The surface this nanobody covers is mostly helical, a patch of isoleucines and a phenylalanine bordered by glutamates, arginines and short loops. It belongs to the target, the MlaB component of an Mla ABC-type transporter from Acidobacteriaceae. All structures and binding effects described here are computed rather than measured, and they may be mistaken.

Target sequence: MLKIERSSDGNVTTLHLIGRLQEEHIPELIREIEKSGSVIQISMAEVDLVDLAGIRFLARCRSEGIPLLNSSQYITEWIDKELL

Starting nanobody: QVQLQESGGGLVQPGGSLRLSCAASGSIANVDFVGWYRQAPGKQREPVAISMSDGGIIYAEPVKGRFTISRDNAQNKVYLQMNSLKPEDTAVYYCWLFRLRPISSSWGQGTQVTVSS

Co-folded model of the target and the binder:
Amino acid sequence: MLKIERSSDGNVTTLHLIGRLQEEHIPELIREIEKSGSVIQISMAEVDLVDLAGIRFLARCRSEGIPLLNSSQYITEWIDKELL
Amino acid sequence: QVQLQESGGGLVQPGGSLRLSCAASGSIANVDFVGWYRQAPGKQREPVAISMSDGGIIYAEPVKGRFTISRDNAQNKVYLQMNSLKPEDTAVYYCWLFRLRPISSSWGQGTQVTVSS
Repeated sequence: MLKIERSSDGNVTTLHLIGRLQEEHIPELIREIEKSGSVIQISMAEVDLVDLAGIRFLARCRSEGIPLLNSSQYITEWIDKELL
Repeated sequence: QVQLQESGGGLVQPGGSLRLSCAASGSIANVDFVGWYRQAPGKQREPVAISMSDGGIIYAEPVKGRFTISRDNAQNKVYLQMNSLKPEDTAVYYCWLFRLRPISSSWGQGTQVTVSS
């Protein structure tokens, strides 16, 4: 189960991911990114689990310049591995 | 920006097949996502199939095993092969593409698919 909460400081919109990011949640996350416009970042502080599809999606976001905040070392290392 | 035009919709009997095509006015090779959404009367537009630039493909649960998305980057086309069609698949189908840098999306005008005996 994934919950996506949005906050904004007027310049940057933060998408807060809460729970599990799995393949079935990716279309919703894409929609939230689309709604947020051009300057966003993604908070991983409350993410419990990410599957392979989620990791590949996050890797693409990061490679395109979207910051991933508060990502665990395990998730960060997995993302780095998928970018190789 | 990139314009999208769908074709291939129509009326088909349950159990039948249709192949939708989407012609893009520009390159789809470097976009992050291309795909198909649909909207049935009185419902919100929902994802059907999404092809990611890294080769990943996501299908909505009701269409898994029946629909196949594909793309031709050289000709800037996206396809949706729809088999074993059901009345529940009746909707307007939209081609869609999405970029992360800068964040932007493009939508086609839609093509009607009607599954009825």

Numbering runs sequentially along each chain, with no antibody scheme. Each variant is made from, and compared with, the best design so far, initially the starting nanobody.

## Across CDR1 and CDR2

In CDR1, binder Asp32 forms a salt bridge with target Arg60, and Phe33 rests on target Ile30 and Phe57. In CDR2, Ile58 meets target Glu23 and Ile26. Is p.Asp32Tyr/p.Phe33Met/p.Ile58Leu predicted to be the better binder?

No, it is predicted to be far worse, with no reliable placement on the target. Losing the phenylalanine ring may matter, but the changes cannot be separated here.

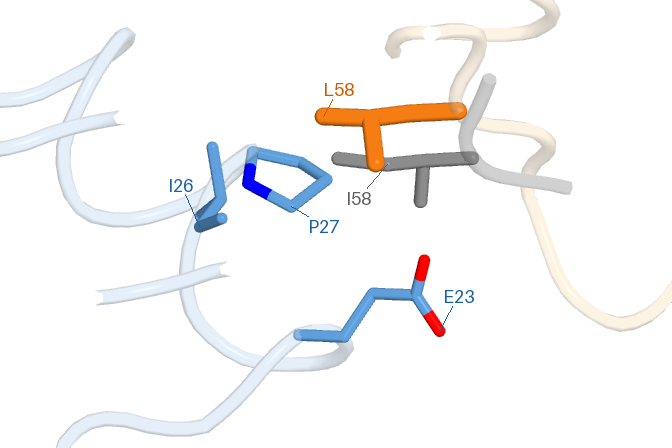
The p.Ile58Leu change beside target Glu23, Ile26 and Pro27, with the old side chain gray, the new one orange and target residues blue. Dashes in these pictures mark polar contacts in a single prediction; the description keeps to bonds found in a majority of the models.

## Three hydrophobic positions

Near binder Phe33, CDR3 sets Phe98 against target Ile30, Ile33 and Glu34, and Leu100 against target Ile33, Arg60, Cys61 and Glu64. Would p.Phe33Met/p.Phe98Leu/p.Leu100Arg bind less well?

Yes, far less well by prediction, and its position is uncertain. One possible cause is the new charge at 100, near target Ile33 and the like-charged Arg60.

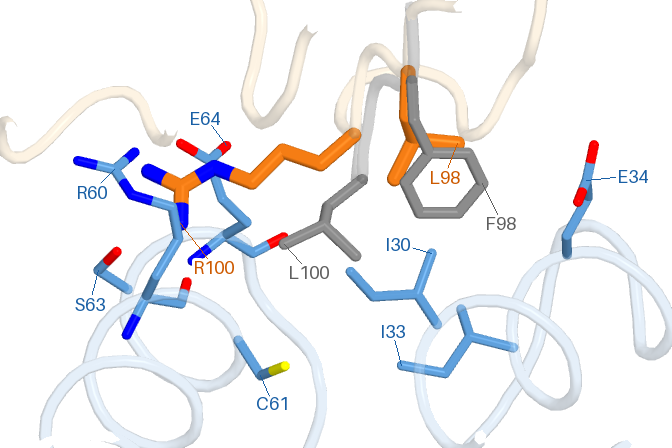
The p.Leu100Arg and p.Phe98Leu changes laid onto the earlier pose, near target Ile30, Ile33, Arg60 and Glu64.

## The CDR3 proline

Binder Pro102 has no steady target contact. What is the expected outcome of p.Pro102Gly?

Binding is probably unchanged. Gly102 grazes target Ser38, while binder Ile103 trades target Ile40 for Glu34. The loop apparently manages without proline's rigidity.

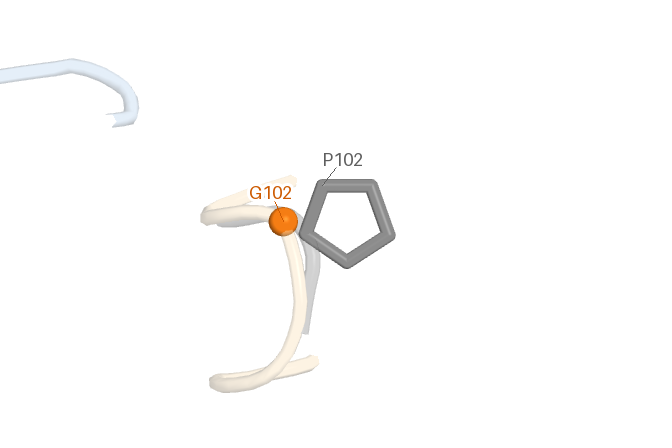
The p.Pro102Gly change, with no target residue close enough to draw.

## A valine in CDR1

Binder Val31 makes no lasting contact with the target. Is p.Val31Ala worth synthesizing for tighter binding?

Probably not, as predicted binding stays level. Alanine makes no steady contact either, so the interface likely gains and loses little.

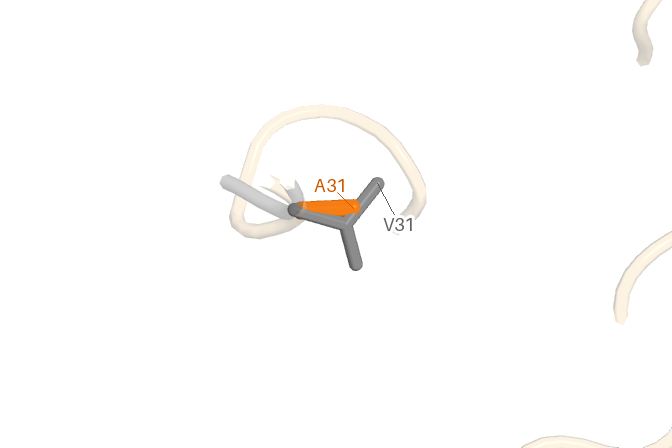
The p.Val31Ala change, with no target residue within drawing range.

## Tyrosine at 32

Binder Asp32 pairs with target Arg60 but also lies near the like-charged Glu64. Is p.Asp32Tyr alone predicted to be better?

No, it is predicted to be comparable. Tyr32 still leans on Arg60, though the salt bridge goes, as does binder Ser53's hydrogen bond to that arginine. Relief from repulsion by Glu64 may offset these losses.

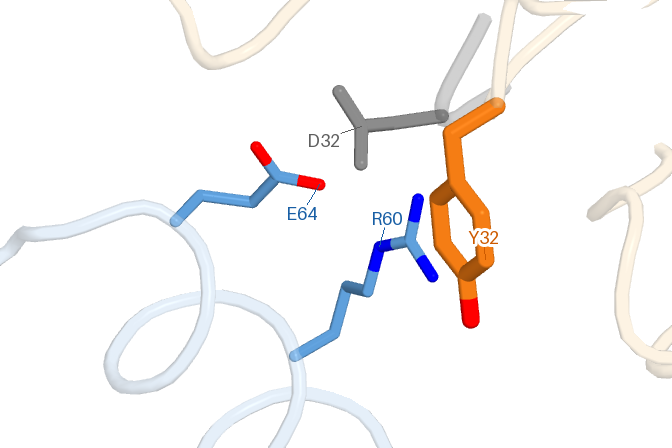
The p.Asp32Tyr change beside target Arg60 and Glu64.

## The CDR3 arginine

Binder Arg101 lies against target Glu64 and hydrogen-bonds to its backbone. Would p.Arg101Ala bind less well?

No, it is expected to bind about as well. Alanine keeps the contact without the hydrogen bond, suggesting that the long, charged side chain adds little.

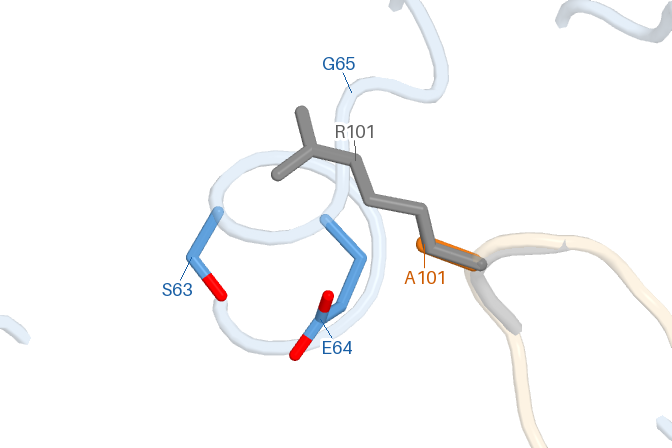
The p.Arg101Ala change beside target Ser63, Glu64 and Gly65.

## Both sides of the patch

In CDR2, binder Asp54 brushes target Arg56 and Arg60, and Ile58 covers target Glu23 and Ile26. Binder Arg101 meets target Glu64. What is the expected outcome of p.Asp54Gly/p.Ile58Gln/p.Arg101Tyr?

Binding is probably greatly diminished, and no dependable complex emerges. Polar glutamine may suit Ile26 poorly, though either other change could contribute.

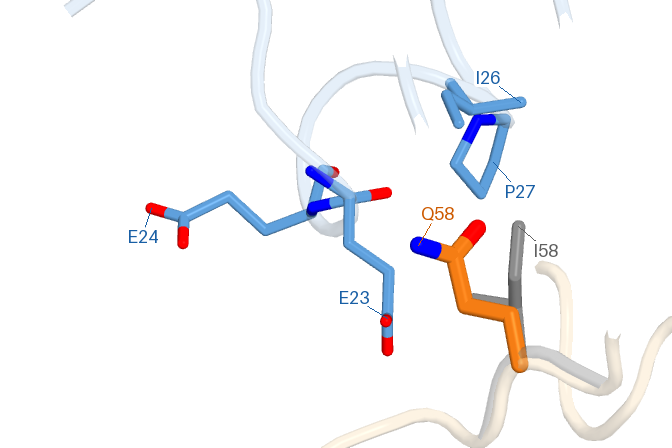
The p.Ile58Gln change laid onto the earlier pose, near target Glu23, Ile26 and Pro27.

## Polar groups at 58, 98 and 101

Binder Ile58 reaches target Ile26, Phe98 reaches target Ile30 and Ile33, and Arg101 reaches target Glu64. Is p.Ile58Asn/p.Phe98Tyr/p.Arg101Gln worth making?

No, it probably binds far worse, and its placement is unresolved. An amide and a hydroxyl arrive near isoleucines that cannot hydrogen-bond with their side chains, a plausible cost.

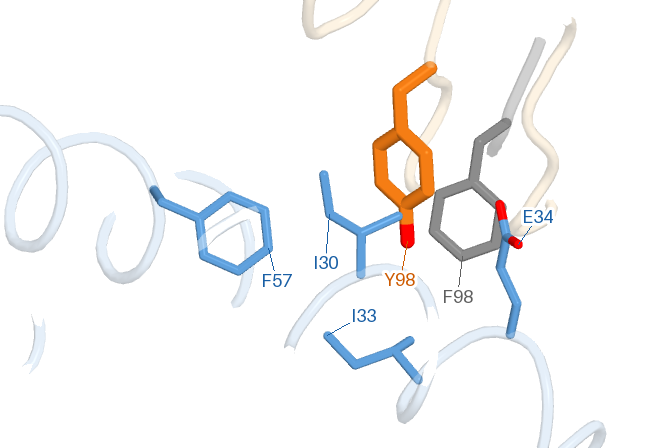
The p.Phe98Tyr change beside target Ile30, Ile33, Glu34 and Phe57.

## Along CDR3

Binder Phe98 and Leu100 share target Ile33, while Arg101 bonds to the backbone of target Glu64. Is p.Phe98Met/p.Leu100Tyr/p.Arg101His predicted to be better?

No, it is predicted to be worse. Met98 lets go of target Ile30, Tyr100 exchanges target Arg60 and Cys61 for Ile66, and binder Ile103 leaves target Ile33. New hydrogen bonds, from His101 to the Glu64 side chain and binder Trp96 to target Glu34, apparently fail to compensate for the altered packing.

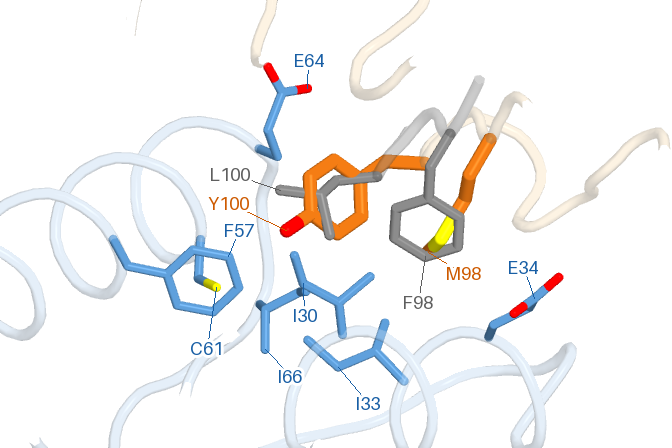
The p.Leu100Tyr and p.Phe98Met changes among target Ile30, Ile33, Cys61, Glu64 and Ile66.

## A pair of glutamines

Binder Ile57 in CDR2 only skims target Glu23, whereas Phe98 and Leu100 cover the area around target Ile33. Would p.Ile57Leu/p.Phe98Gln/p.Leu100Gln bind less well?

Yes, the prediction is far poorer, with no trustworthy binding arrangement. Glutamines probably make a poor cover for this hydrophobic area, although no change is isolated.

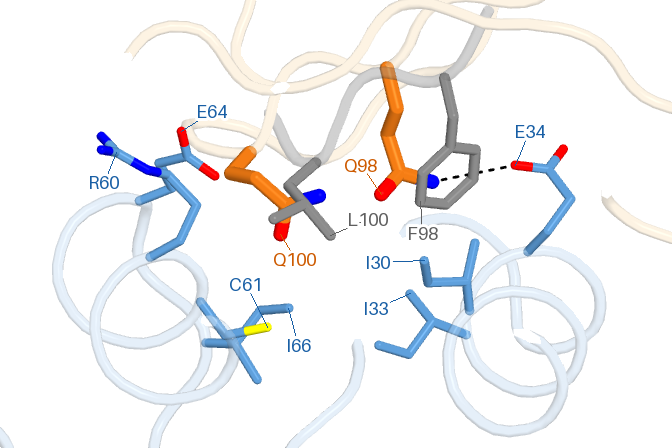
The p.Leu100Gln and p.Phe98Gln changes near target Ile30, Ile33, Arg60 and Cys61.

## Valine at 100

Binder Leu100 sits among target Ile33, Arg60, Cys61 and Glu64. What is the expected outcome of p.Leu100Val?

Binding is probably sharply diminished. Valine touches only target Glu64 and Ile66. Binder Phe98 loses target Ile30 and binder Ile50 loses target Pro27, though Trp96 gains a hydrogen bond to target Glu34. Valine is shorter and branches nearer the backbone, so this site seems to need leucine's shape as well as its hydrophobicity.

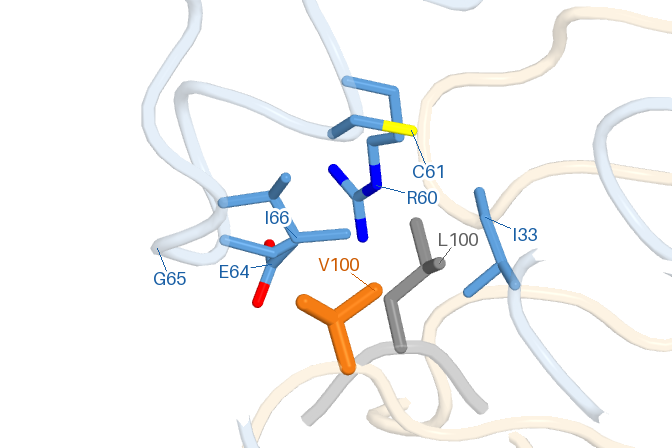
The p.Leu100Val change among target Ile33, Arg60, Cys61, Glu64 and Ile66.

## Histidine at 33

Binder Phe33 rests on target Ile30 and Phe57. Is p.Phe33His worth synthesizing?

No, it probably binds far worse. Histidine touches the same residues, so the contacts alone do not explain the drop. Its smaller, more polar ring may be costly to bury against nonpolar partners.

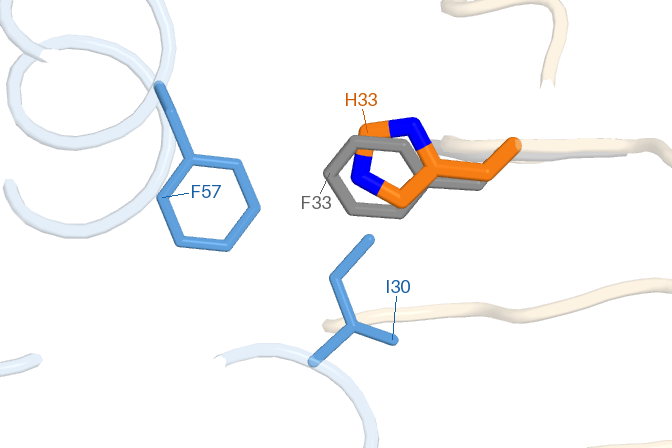
The p.Phe33His change beside target Ile30 and Phe57.

## Asparagine at 32

Binder Asp32 lies between its salt-bridge partner, target Arg60, and target Glu64. Is p.Asp32Asn predicted to be better?

No, the two are predicted to be comparable. Asn32 leaves Arg60 and hydrogen-bonds to Glu64, and binder Ser53 again loses its bond to Arg60. As with tyrosine, the salt bridge appears dispensable.

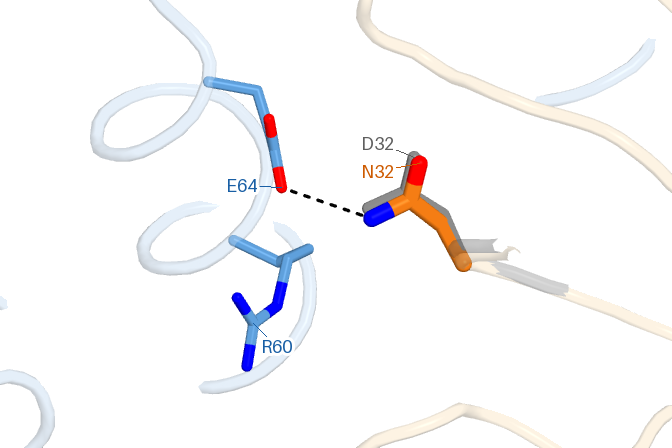
The p.Asp32Asn change beside target Arg60 and Glu64.

## Positions 53, 98 and 102

Binder Ser53 in CDR2 hydrogen-bonds to target Arg60, Phe98 covers target Ile30, Ile33 and Glu34, and Pro102 has no steady partner. Would p.Ser53Lys/p.Phe98Leu/p.Pro102Gly bind less well?

No, it is predicted to bind better and becomes the best design so far, carrying all three changes forward. The new side chains hardly explain this: Lys53 sits near the like-charged Arg60, Leu98 just brushes Ile30 and Glu34, and Gly102 grazes target Ser38. The benefit may be indirect, since binder Trp96 now hydrogen-bonds to Glu34, Ile103 touches it, and Leu100 adds target Ile66. No single change can be credited, and p.Pro102Gly alone is neutral.

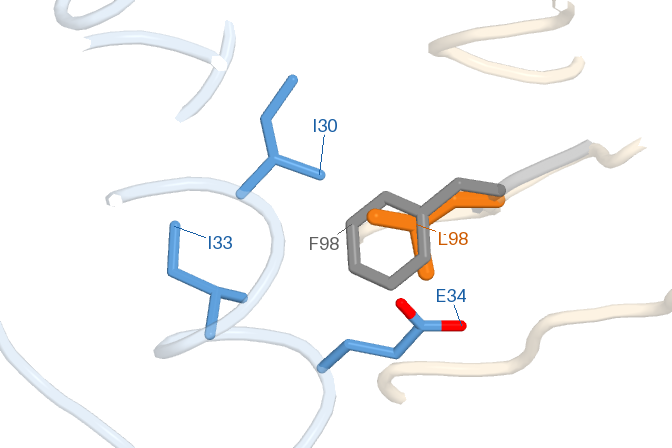
The p.Phe98Leu change beside target Ile30, Ile33 and Glu34.

## Positions 54, 58 and 103

Binder Asp54 now forms a salt bridge with target Arg60. Ile58 touches target Glu23, Ile26 and Pro27, and Ile103 spans target Ile33, Glu34, Gly37 and Ser38. What is the expected outcome of p.Asp54Glu/p.Ile58Leu/p.Ile103Thr?

Binding is probably diminished. Glu54 keeps the salt bridge, Leu58 loses Pro27, and Thr103 loses Ser38 but hydrogen-bonds to the Gly37 backbone. Reduced nonpolar contact may outweigh that bond.

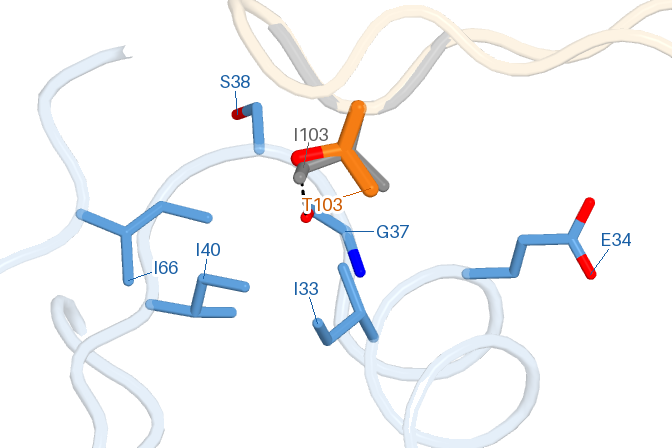
The p.Ile103Thr change beside target Ile33, Glu34, Gly37 and Ser38.

## A glycine in CDR2

Binder Gly56 has no side chain and no steady target contact. Is p.Gly56Leu worth making?

Yes, it likely is: predicted binding improves, and this becomes the best design so far. Leu56 reaches target Ala53, and binder Met52 gains contact with target Arg56, Phe57 and Arg60. Leucine probably covers spare nonpolar surface and helps seat CDR2 against that helix.

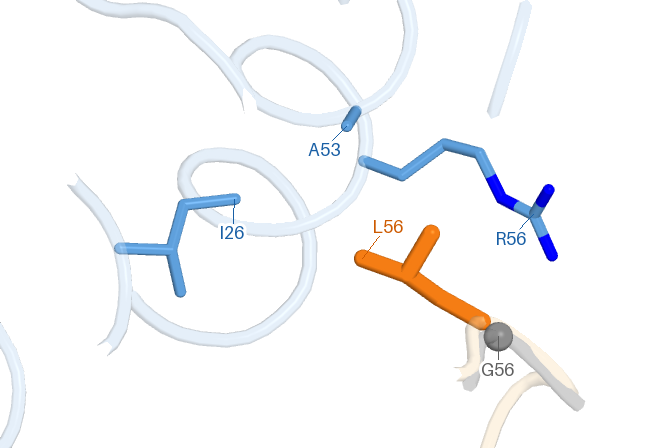
The p.Gly56Leu change beside target Ile26, Ala53 and Arg56.

## Arginine at 33

Binder Phe33 still lies on target Ile30 and Phe57. Is p.Phe33Arg predicted to be better?

No, it is predicted to be far worse, with no credible docking position. A charge probably suits this nonpolar spot poorly, in keeping with the histidine result.

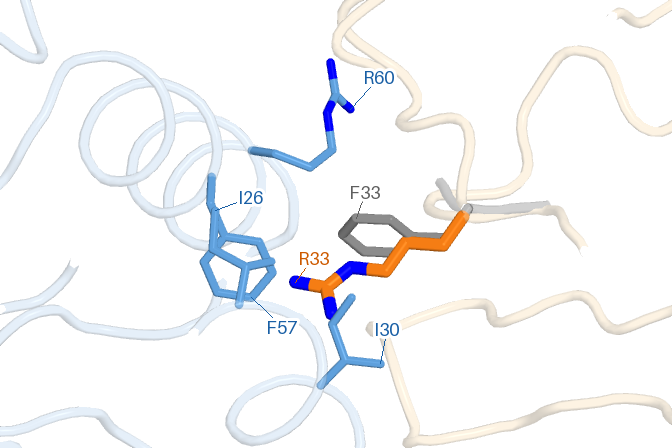
The p.Phe33Arg change laid onto the earlier pose, near target Ile30, Phe57 and Arg60.

## Positions 55, 56 and 103

Binder Gly55 skims target Arg56, binder Leu56 touches target Ala53, and Ile103 meets target Ile33, Glu34 and Gly37. Would p.Gly55Arg/p.Leu56Arg/p.Ile103Tyr bind less well?

Yes, it is expected to bind far less well. Arg55 finds no steady partner, and the binder's Arg56 keeps Ala53 but presses against the target's own Arg56. Tyr103 moves off Ile33 and Glu34 toward target Ser38. Binder Trp107 picks up Glu34, but Met52 loses target Arg56 and Asp32 no longer rests on target Arg60. Charge repulsion and lost packing may both contribute.

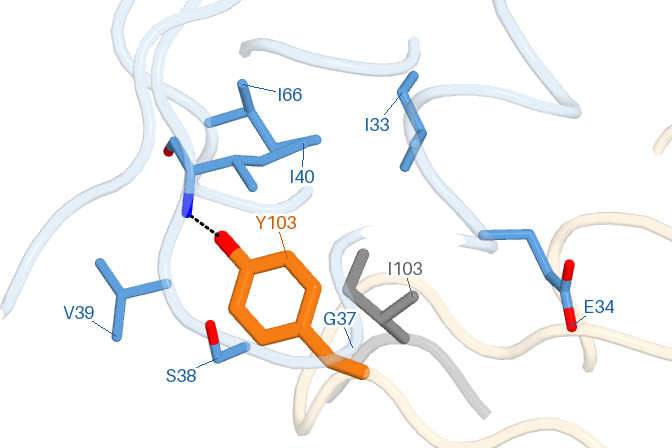
The p.Ile103Tyr change beside target Ile33, Glu34, Gly37 and Ser38.

## The resulting design

The overall best carries p.Ser53Lys/p.Gly56Leu/p.Phe98Leu/p.Pro102Gly. It is predicted to bind far better than the starting nanobody, with a confidently modelled interface.

Final sequence: QVQLQESGGGLVQPGGSLRLSCAASGSIANVDFVGWYRQAPGKQREPVAISMKDGLIIYAEPVKGRFTISRDNAQNKVYLQMNSLKPEDTAVYYCWLLRLRGISSSWGQGTQVTVSS

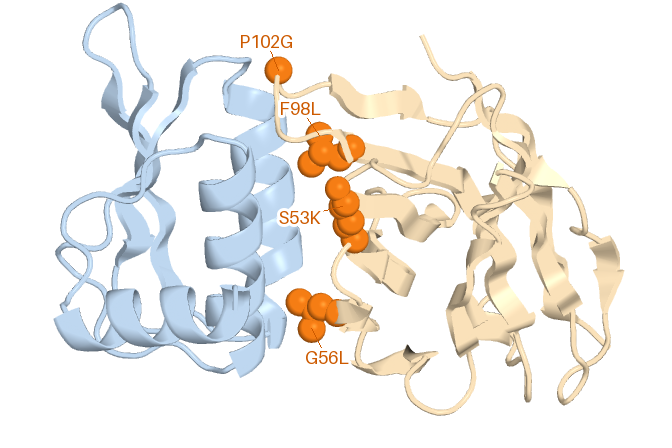
The whole final complex, with the target pale blue, the binder pale orange and side chains that differ from the start as orange spheres.

## What this target wants

The predictions favor well-fitted hydrophobic side chains across the helical patch. The clearest cases are binder Phe33 on target Ile30 and Phe57, Leu100 by target Cys61 and Ile66, and Leu56 on target Ala53, supported by Met52. Isoleucines at binder positions 58 and 103 and leucine at 98 also look suitable, though these positions are only tested alongside other changes.

At the polar border, binder Trp96 and Ser105 hydrogen-bond to target Glu34 but are never varied. Binder positions 31, 32, 101 and 102 tolerate the single changes tried.

The predictions argue against polar or charged residues at binder position 33 and against a shorter side chain at 100. Less firmly, they disfavor polar residues at 58, 98 and 100, and arginine facing target Arg56.